The target is phospholipase A2 A2-actitoxin-Cgg2a-like, from Diadema.

Target sequence: MFAILVDYRQRPANVYVSHTAGGTQRRTPRSAFQLAAMIKCVTGRSSWDFYGYGCWCGLGGEGQTVDSLDECCKRHDECYQDLVNSKVCSTMDLYLGFYHFNRRHCEEKSLPNISCDDAMTACKISLCECDLQVALCFAKNQYNPKNAHYNRKFCLP

Starting minibinder: QLSPEMQRKTALFSEALKRLYQGYQDQLKANEEEDPGDEQLEEDYEKIFIMMTLIIYQKVFNQ

Computed backbone of the complex, before any changes:
């Protein structure tokens, strides 16, 4: 199910990479590096802006989400956990499962176009889809600086 | 002299780190071809490599 129903109206208007659109994409192995590229493409933000955001963004997570952006991260963590629980991926695949994807129009006012390569293992296709879902989720939700670098002692059930 | 279990864990970590470093280098090369002016993304990749090295170390050695 690949409904691209995400409203990009919250995407930053200025994408700094105006001269890189188009061109032939070559396959490259990717992991958290690919996630960072996806996030930058659709939000214009460094992926590190999201690390440590709220109770769920970054490594691990617990408690109630602090906002809708943090909910994106909780769903992403659950997406990965489902892949391990169903044995589609091993735990180590979450870190070393480099996948291939294509990105276009990252700098344009139109919607960015990201697609996962379908000539990969089931694990890699699924990792790419988990990552795409969170990147699009970030793009449609407000970033609240007060929740950046959140003190996780306040992450209560 | 390392115990057999520690030798095994060290070999696992070394192999995982090689794969991570290759993925990092491949991504730097791909980004140079696709977006040569994006220094912020390349800085982000370096930090990701360091973070992932620490995470993999922790997973292999059960810290």
């Amino acid at each position: 199910m690949f409904a691209i129903l995400v409203d990009y109206r919250q995407r930053p208007a200025n994408v700094y990479v105006s001269h890189t659109a188009g061109g032939t994409q070559r396959r490259t192995p990717r992991s958290a590096f690919q996630l960072a590229a996806m996030i930058k493409c659709v939000t214009g933000r460094s992926s590190w802006d999201f690390y440590g955001y709220g109770c769920w963004c970054g490594l691990g997570g617990e408690g109630q989400t602090v906002d809708s952006l943090d909910e994106c991260c909780k769903r992403h963590d659950e997406c990965y956990q489902d892949l391990v629980n169903s044995k589609v991926c091993s735990t180590m695949d979450l870190y070393l499962g480099f996948y291939h994807f294509n990105r276009r129009h990252c700098e344009e006012k139109s919607l960015p176009n990201i697609s996962c390569d379908d000539a990969m293992t089931a694990c890699k296709i699924s990792l790419c889809e988990c990552d795409l879902q969170v990147a699009l989720c970030f793009a449609k939700n407000q970033y609240n600086p007060k929740n950046a670098h959140y003190n996780r002692k306040f992450c209560l059930p | 002299q390392l115990s057999p279990e520690m030798q095994r864990k060290t070999a696992l970590f070394s192999e995982a780190l090689k794969r991570l470093y290759q993925g990092y280098q491949d991504q730097l090369k791909a980004n140079e071809e696709e977006d040569p002016g994006d220094e912020q993304l390349e800085e982000d990749y370096e930090k990701i490599f360091i973070m992932m090295t620490l995470i993999i170390y922790q997973k292999v050695f059960n810290q």

Every structure and binding outcome here is a computational prediction, and none comes from an experiment.

Our first candidate, K59M, performs about as well in silico as the starting design, which remains the baseline. Lys59, on the binder's second helix, rests against target Tyr95. Methionine keeps that contact and also reaches target Met92, with no evident benefit.

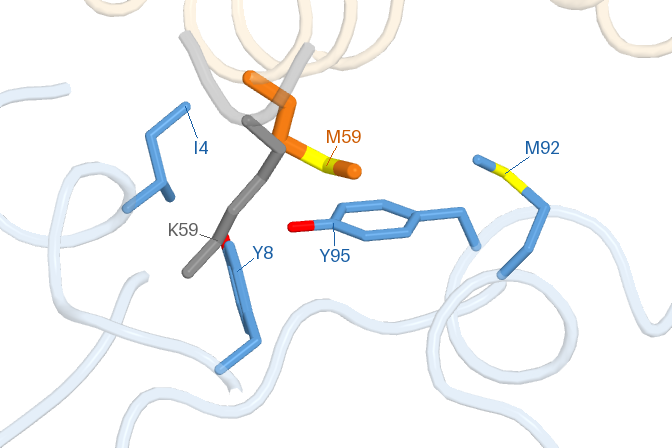
K59M, with the old side chain in gray, the new one in orange and target residues, including Met92 and Tyr95, in blue. Each close-up shows one of several predicted models, with close polar atoms joined by dashes; the text goes by what most predictions agree on, which may be fewer bonds.

L41S outperforms the baseline in silico and is carried forward. Leu41, early in the binder's second helix, lies against target Ala36, Ala37 and Lys40. Serine only grazes Lys40, and binder Gln40 loses its contact with that lysine. Lost contacts don't explain a gain, but a small polar residue may let the helix settle more comfortably.

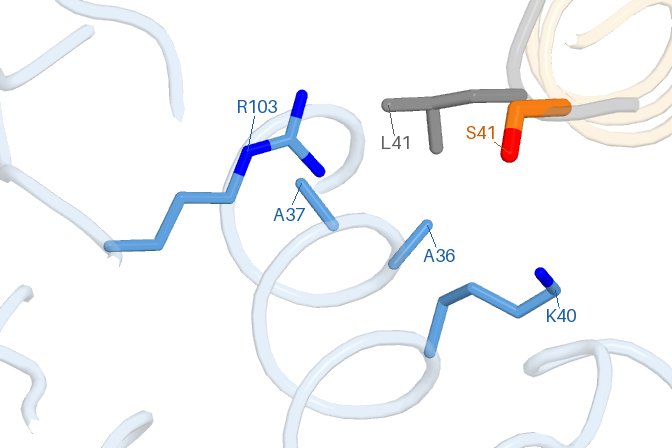
L41S beside target Ala36, Ala37 and Lys40.

With M52E, predicted binding is essentially unchanged, and we keep methionine. This second-helix position trades packing against target Tyr95 for a hydrogen bond to the backbone of target Ala32, apparently an even exchange.

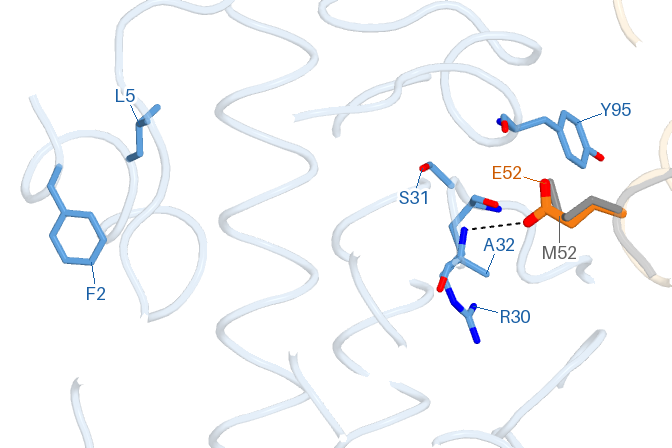
M52E near target Arg30, Ala32 and Tyr95.

Q27E+D38S is predicted to bind more weakly. On the binder's first helix, Glu27 stays against target Phe33 and adds a hydrogen bond to Gln34 and a salt bridge to Arg103. However, binder Asn31 loses its hydrogen bond to that arginine, and loop position 38 gives up a faint contact with target Lys40. Either edit could be responsible.

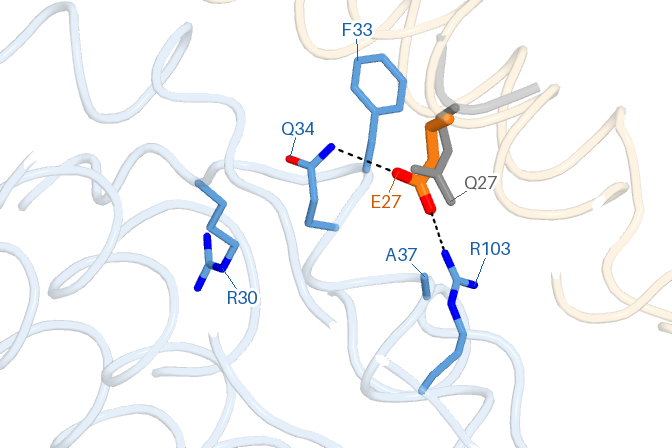
Q27E with target Phe33, Gln34 and Arg103.

I56L comes out level in silico and is set aside. Both side chains reach from the second helix to target Tyr95 and Leu96, although binder Leu20 loses touch with Leu96 after the swap.

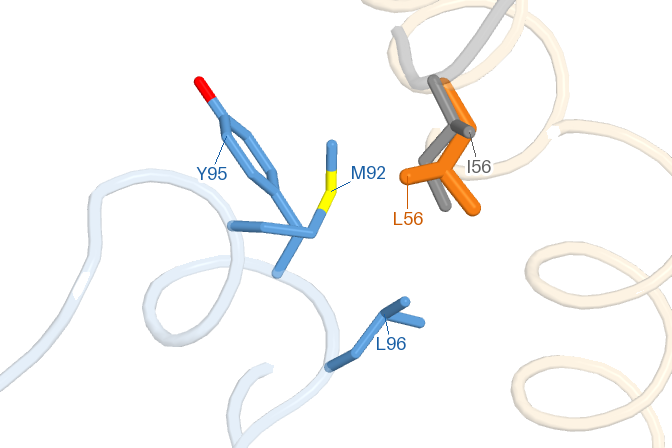
I56L next to target Met92, Tyr95 and Leu96.

Y45L underperforms in silico by a wide margin. Tyrosine and leucine at this second-helix position both meet target Phe33, so the contacts alone don't explain the drop. In this baseline, the broad aromatic ring may fill the space better.

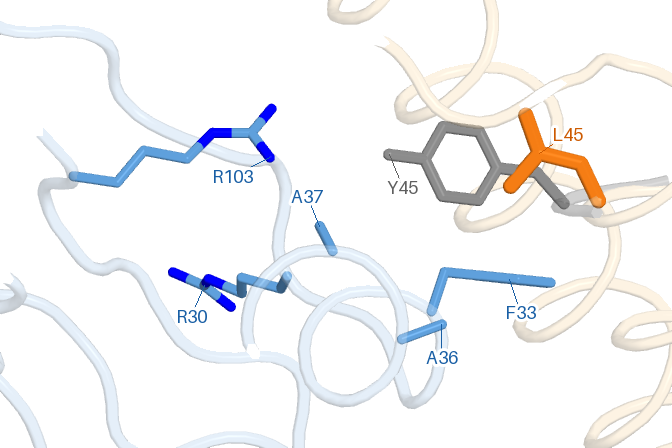
Y45L among target Phe33, Ala36 and Ala37.

L20E is predicted to bind far more weakly. Leu20, on the binder's first helix, nestles against target Phe33, Leu96 and Phe98. With glutamate there, the binder cannot be placed reliably. The likely reason is the cost of pulling a charged group out of water into a hydrophobic patch.

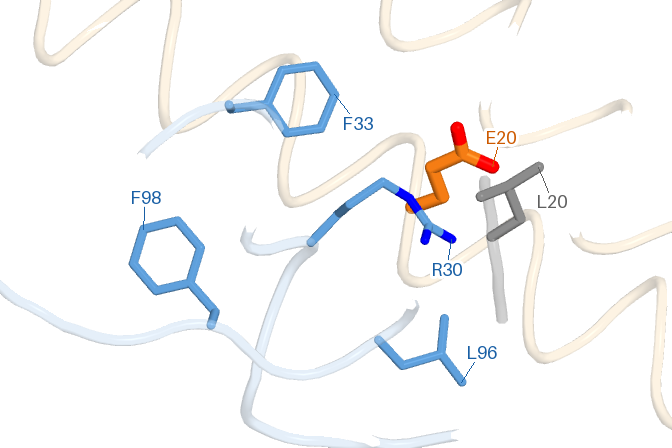
L20E and target Phe33, Leu96 and Phe98.

L20M+M52Q roughly matches the baseline in silico, and neither edit is kept. The binder shifts, yet its Met20 reaches the same hydrophobic residues as leucine did, which fits a need for nonpolar character there. Binder Gln52 only brushes target Pro29, Arg30, Ala32 and Tyr95.

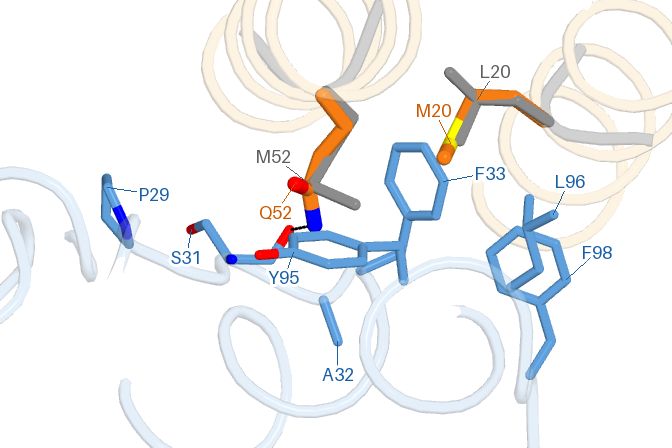
L20M+M52Q with target Pro29, Ala32, Phe33, Tyr95, Leu96 and Phe98.

D35A+I50P is predicted to bind more tightly, so both edits join L41S in the baseline. In the binder's loop, Asp35 has no lasting target contact, while Ala35 lightly touches target Arg103. Position 50, in the second helix, has none before or after, but binder Tyr45 gains contact with target Ala36. Proline often bends a helix and might adjust the fit, though we cannot credit either edit separately.

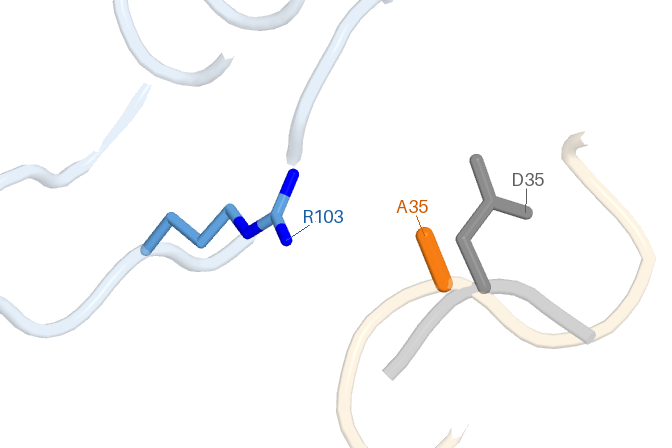
D35A near target Arg103.

Q40E+S41L falls far below this new baseline in silico. Binder position 40, previously without a stable partner, now forms salt bridges to target Arg30 and Arg103, while Leu41 skims target Arg11 instead of Lys40. The binder sits in a different orientation, so those attractive charge pairs are not simple additions to the existing interface.

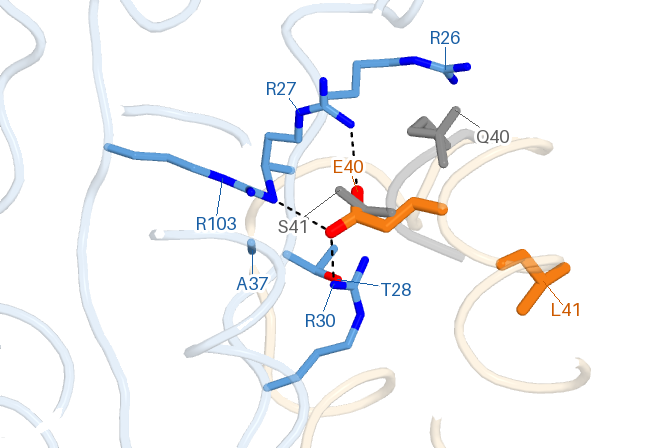
Q40E+S41L near target Arg30 and Arg103, with the old binder superimposed on the new pose.

For Q27E+A35L, predicted binding is much weaker. Binder Glu27 retains glutamine's contacts with target Phe33 and Gln34 and again pairs with Arg103. The binder shifts, its Leu35 meeting target Glu107 and its Ile55 meeting target Pro29. Q27E has now appeared in two losing pairs, which casts suspicion on it without isolating it.

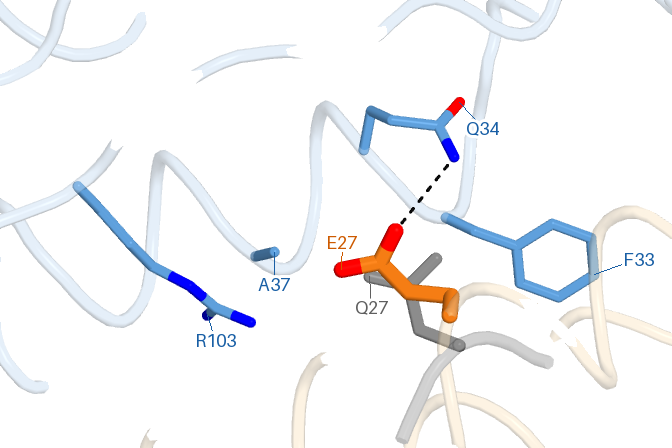
Q27E alongside target Phe33, Gln34 and Arg103.

S41L on its own greatly underperforms in silico. Binder Ser41 makes only glancing contact with target Lys40, yet restoring leucine leaves no dependable binding arrangement. This supports the idea that a small residue fits better here. The starting design does dock with leucine, so the edits adopted since may make its bulk harder to accommodate.

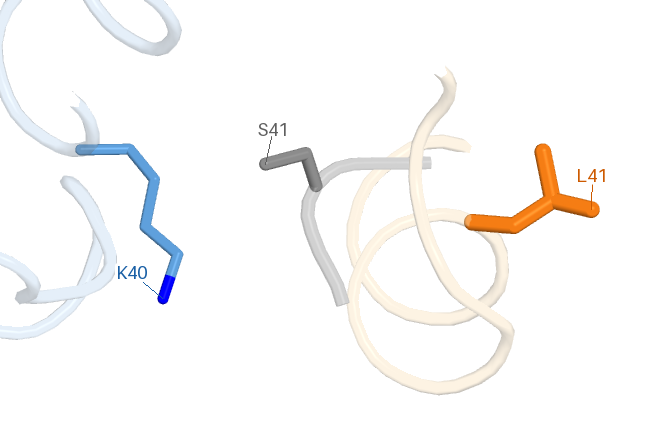
S41L beside target Lys40, with the variant overlaid on the baseline pose.

D44W is predicted to bind much more weakly. Asp44, on the binder's second helix, hydrogen-bonds to target Ser46 and engages target Trp48 through both a backbone hydrogen bond and packing. Tryptophan yields no trustworthy placement, plausibly because it removes a compact hydrogen-bond acceptor and adds a large ring.

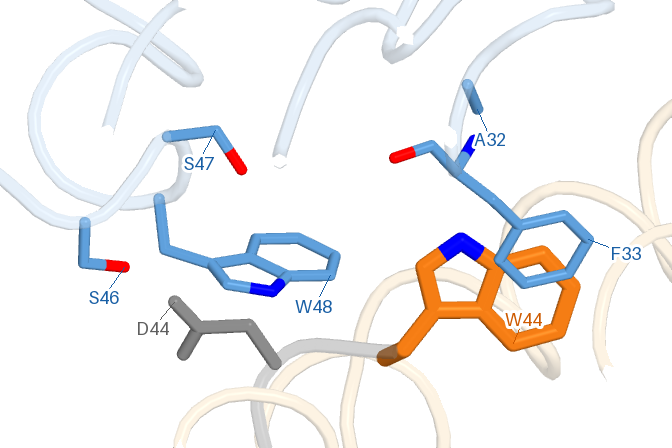
D44W near target Ser46, Ser47 and Trp48, with the variant overlaid on the baseline pose.

I48T makes little difference in silico, so isoleucine stays. Binder Ile48, midway along the second helix, sits against target Ala32, Phe33 and Trp48. Threonine keeps the Ala32 and Phe33 contacts and hydrogen-bonds to Trp48, perhaps offsetting its smaller nonpolar surface. Binder Asp44 also gains packing against target Ser46.

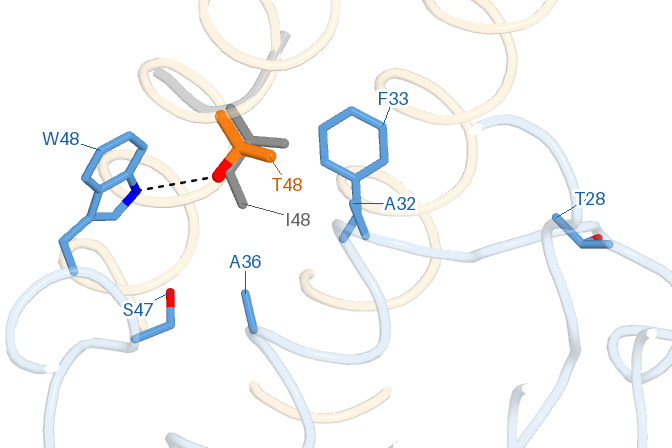
I48T among target Ala32, Phe33 and Trp48.

F49L leaves predicted binding about where it is and is not adopted. Either side chain at this second-helix position scarcely reaches target Phe33. Binder Leu20 loses contact with target Leu96, and binder Ile56 with target Tyr95, at no apparent cost.

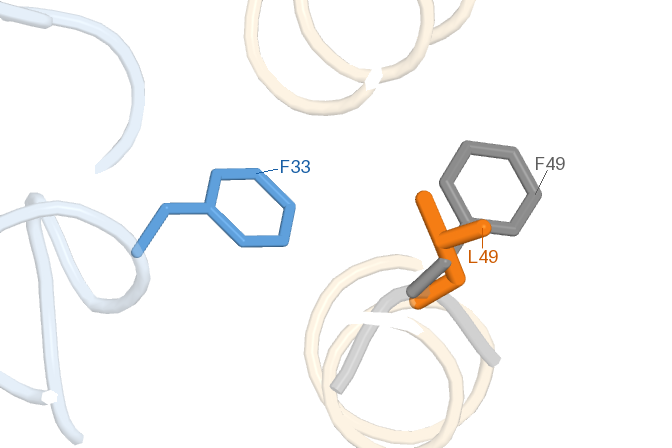
F49L beside target Phe33.

Y45L+M52Q performs on a par with the baseline in silico, and the baseline stands. Binder Leu45 holds on to target Phe33 but loses Ala36. Binder Gln52 loses target Tyr95, keeps Ala32 and hydrogen-bonds to the backbone of Arg30. Elsewhere, binder Gln27 gains packing against target Gln34, and binder Gln40 against target Lys40 and Ser46. Recall how costly Y45L is alone. Glutamine may compensate, but the baseline has also acquired D35A+I50P, so the source of this tolerance is uncertain.

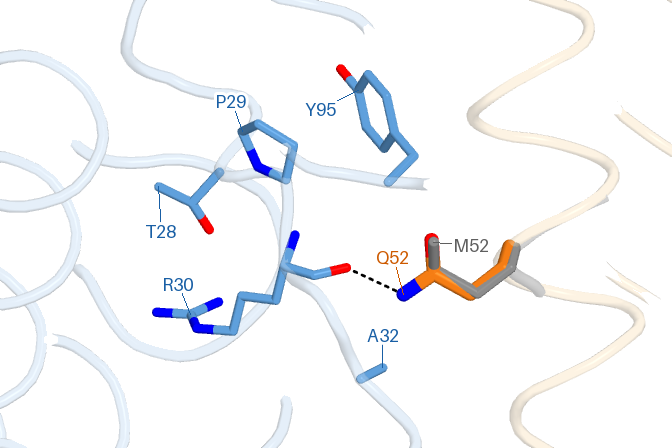
M52Q with target Arg30, Ala32 and Tyr95.

D44H underperforms heavily in silico. Histidine still lies against target Trp48 and forms hydrogen bonds to Ser47 and Trp48, but aspartate's Ser46 bond and backbone bond are gone. Binder Leu20 and Tyr45 also lose target Leu96 and Ala36, respectively. Taken with D44W, this suggests that the site depends on aspartate's size, charge or bonding geometry.

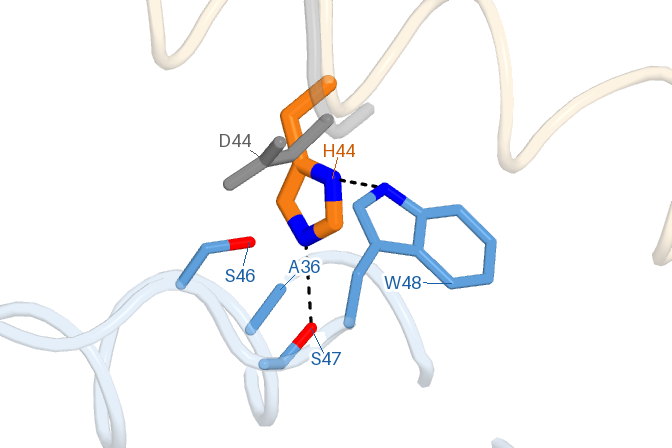
D44H next to target Ser46, Ser47 and Trp48.

S41L+K59M is predicted to bind far more weakly. In the baseline, these positions touch target Lys40 lightly and rest on target Tyr95, but the candidate has no convincing docked structure. Since K59M alone is neutral in the starting design and S41L alone is very harmful in this baseline, leucine is the likelier cause.

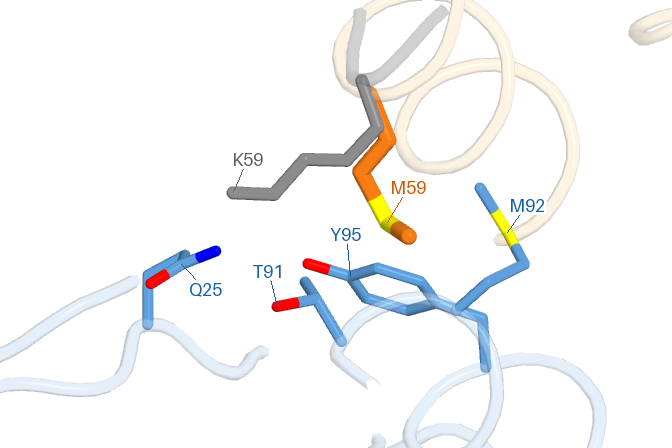
K59M near target Met92 and Tyr95, with the variant overlaid on the baseline pose.

The best design therefore carries D35A+L41S+I50P. It is predicted to bind far more tightly than the start, with a confidently modelled interface.

Final sequence: QLSPEMQRKTALFSEALKRLYQGYQDQLKANEEEAPGDEQSEEDYEKIFPMMTLIIYQKVFNQ

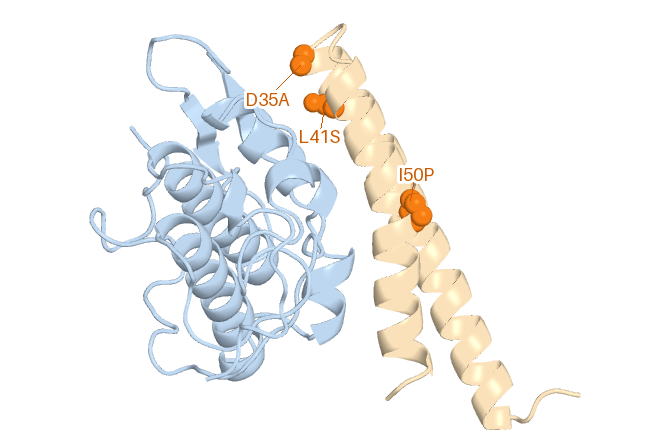
The whole final complex, with the target in pale blue, the binder in pale orange and the side chains that differ from the start as orange spheres.

So what does this target want from a binder? The predictions favor a largely hydrophobic face spanning both helices. Binder Leu20, Tyr24, Tyr45 and Ile48 gather around target Phe33, while binder Lys47, Ile48 and Met51 cover target Trp48, and binder Met52, Ile55, Ile56 and Lys59 meet target Tyr95. Polar support comes from binder Asp44 at target Ser46 and Trp48, binder Gln27 at target Gln34, and binder Asn31 and Glu34 at target Arg103.

On the binder, the clearest predicted preferences are a nonpolar side chain at 20, aspartate at 44 and serine over leucine at 41. Ala35 and Pro50 are favored as a pair, and tyrosine is the safer choice at 45. Positions 48, 49, 52, 56 and 59 tolerate the replacements tried without improving. The predictions argue against negative charge at 20, bulk at 41 and aromatic rings at 44. They also give no reason to chase extra salt bridges to target Arg103, since every candidate that adds one underperforms in silico.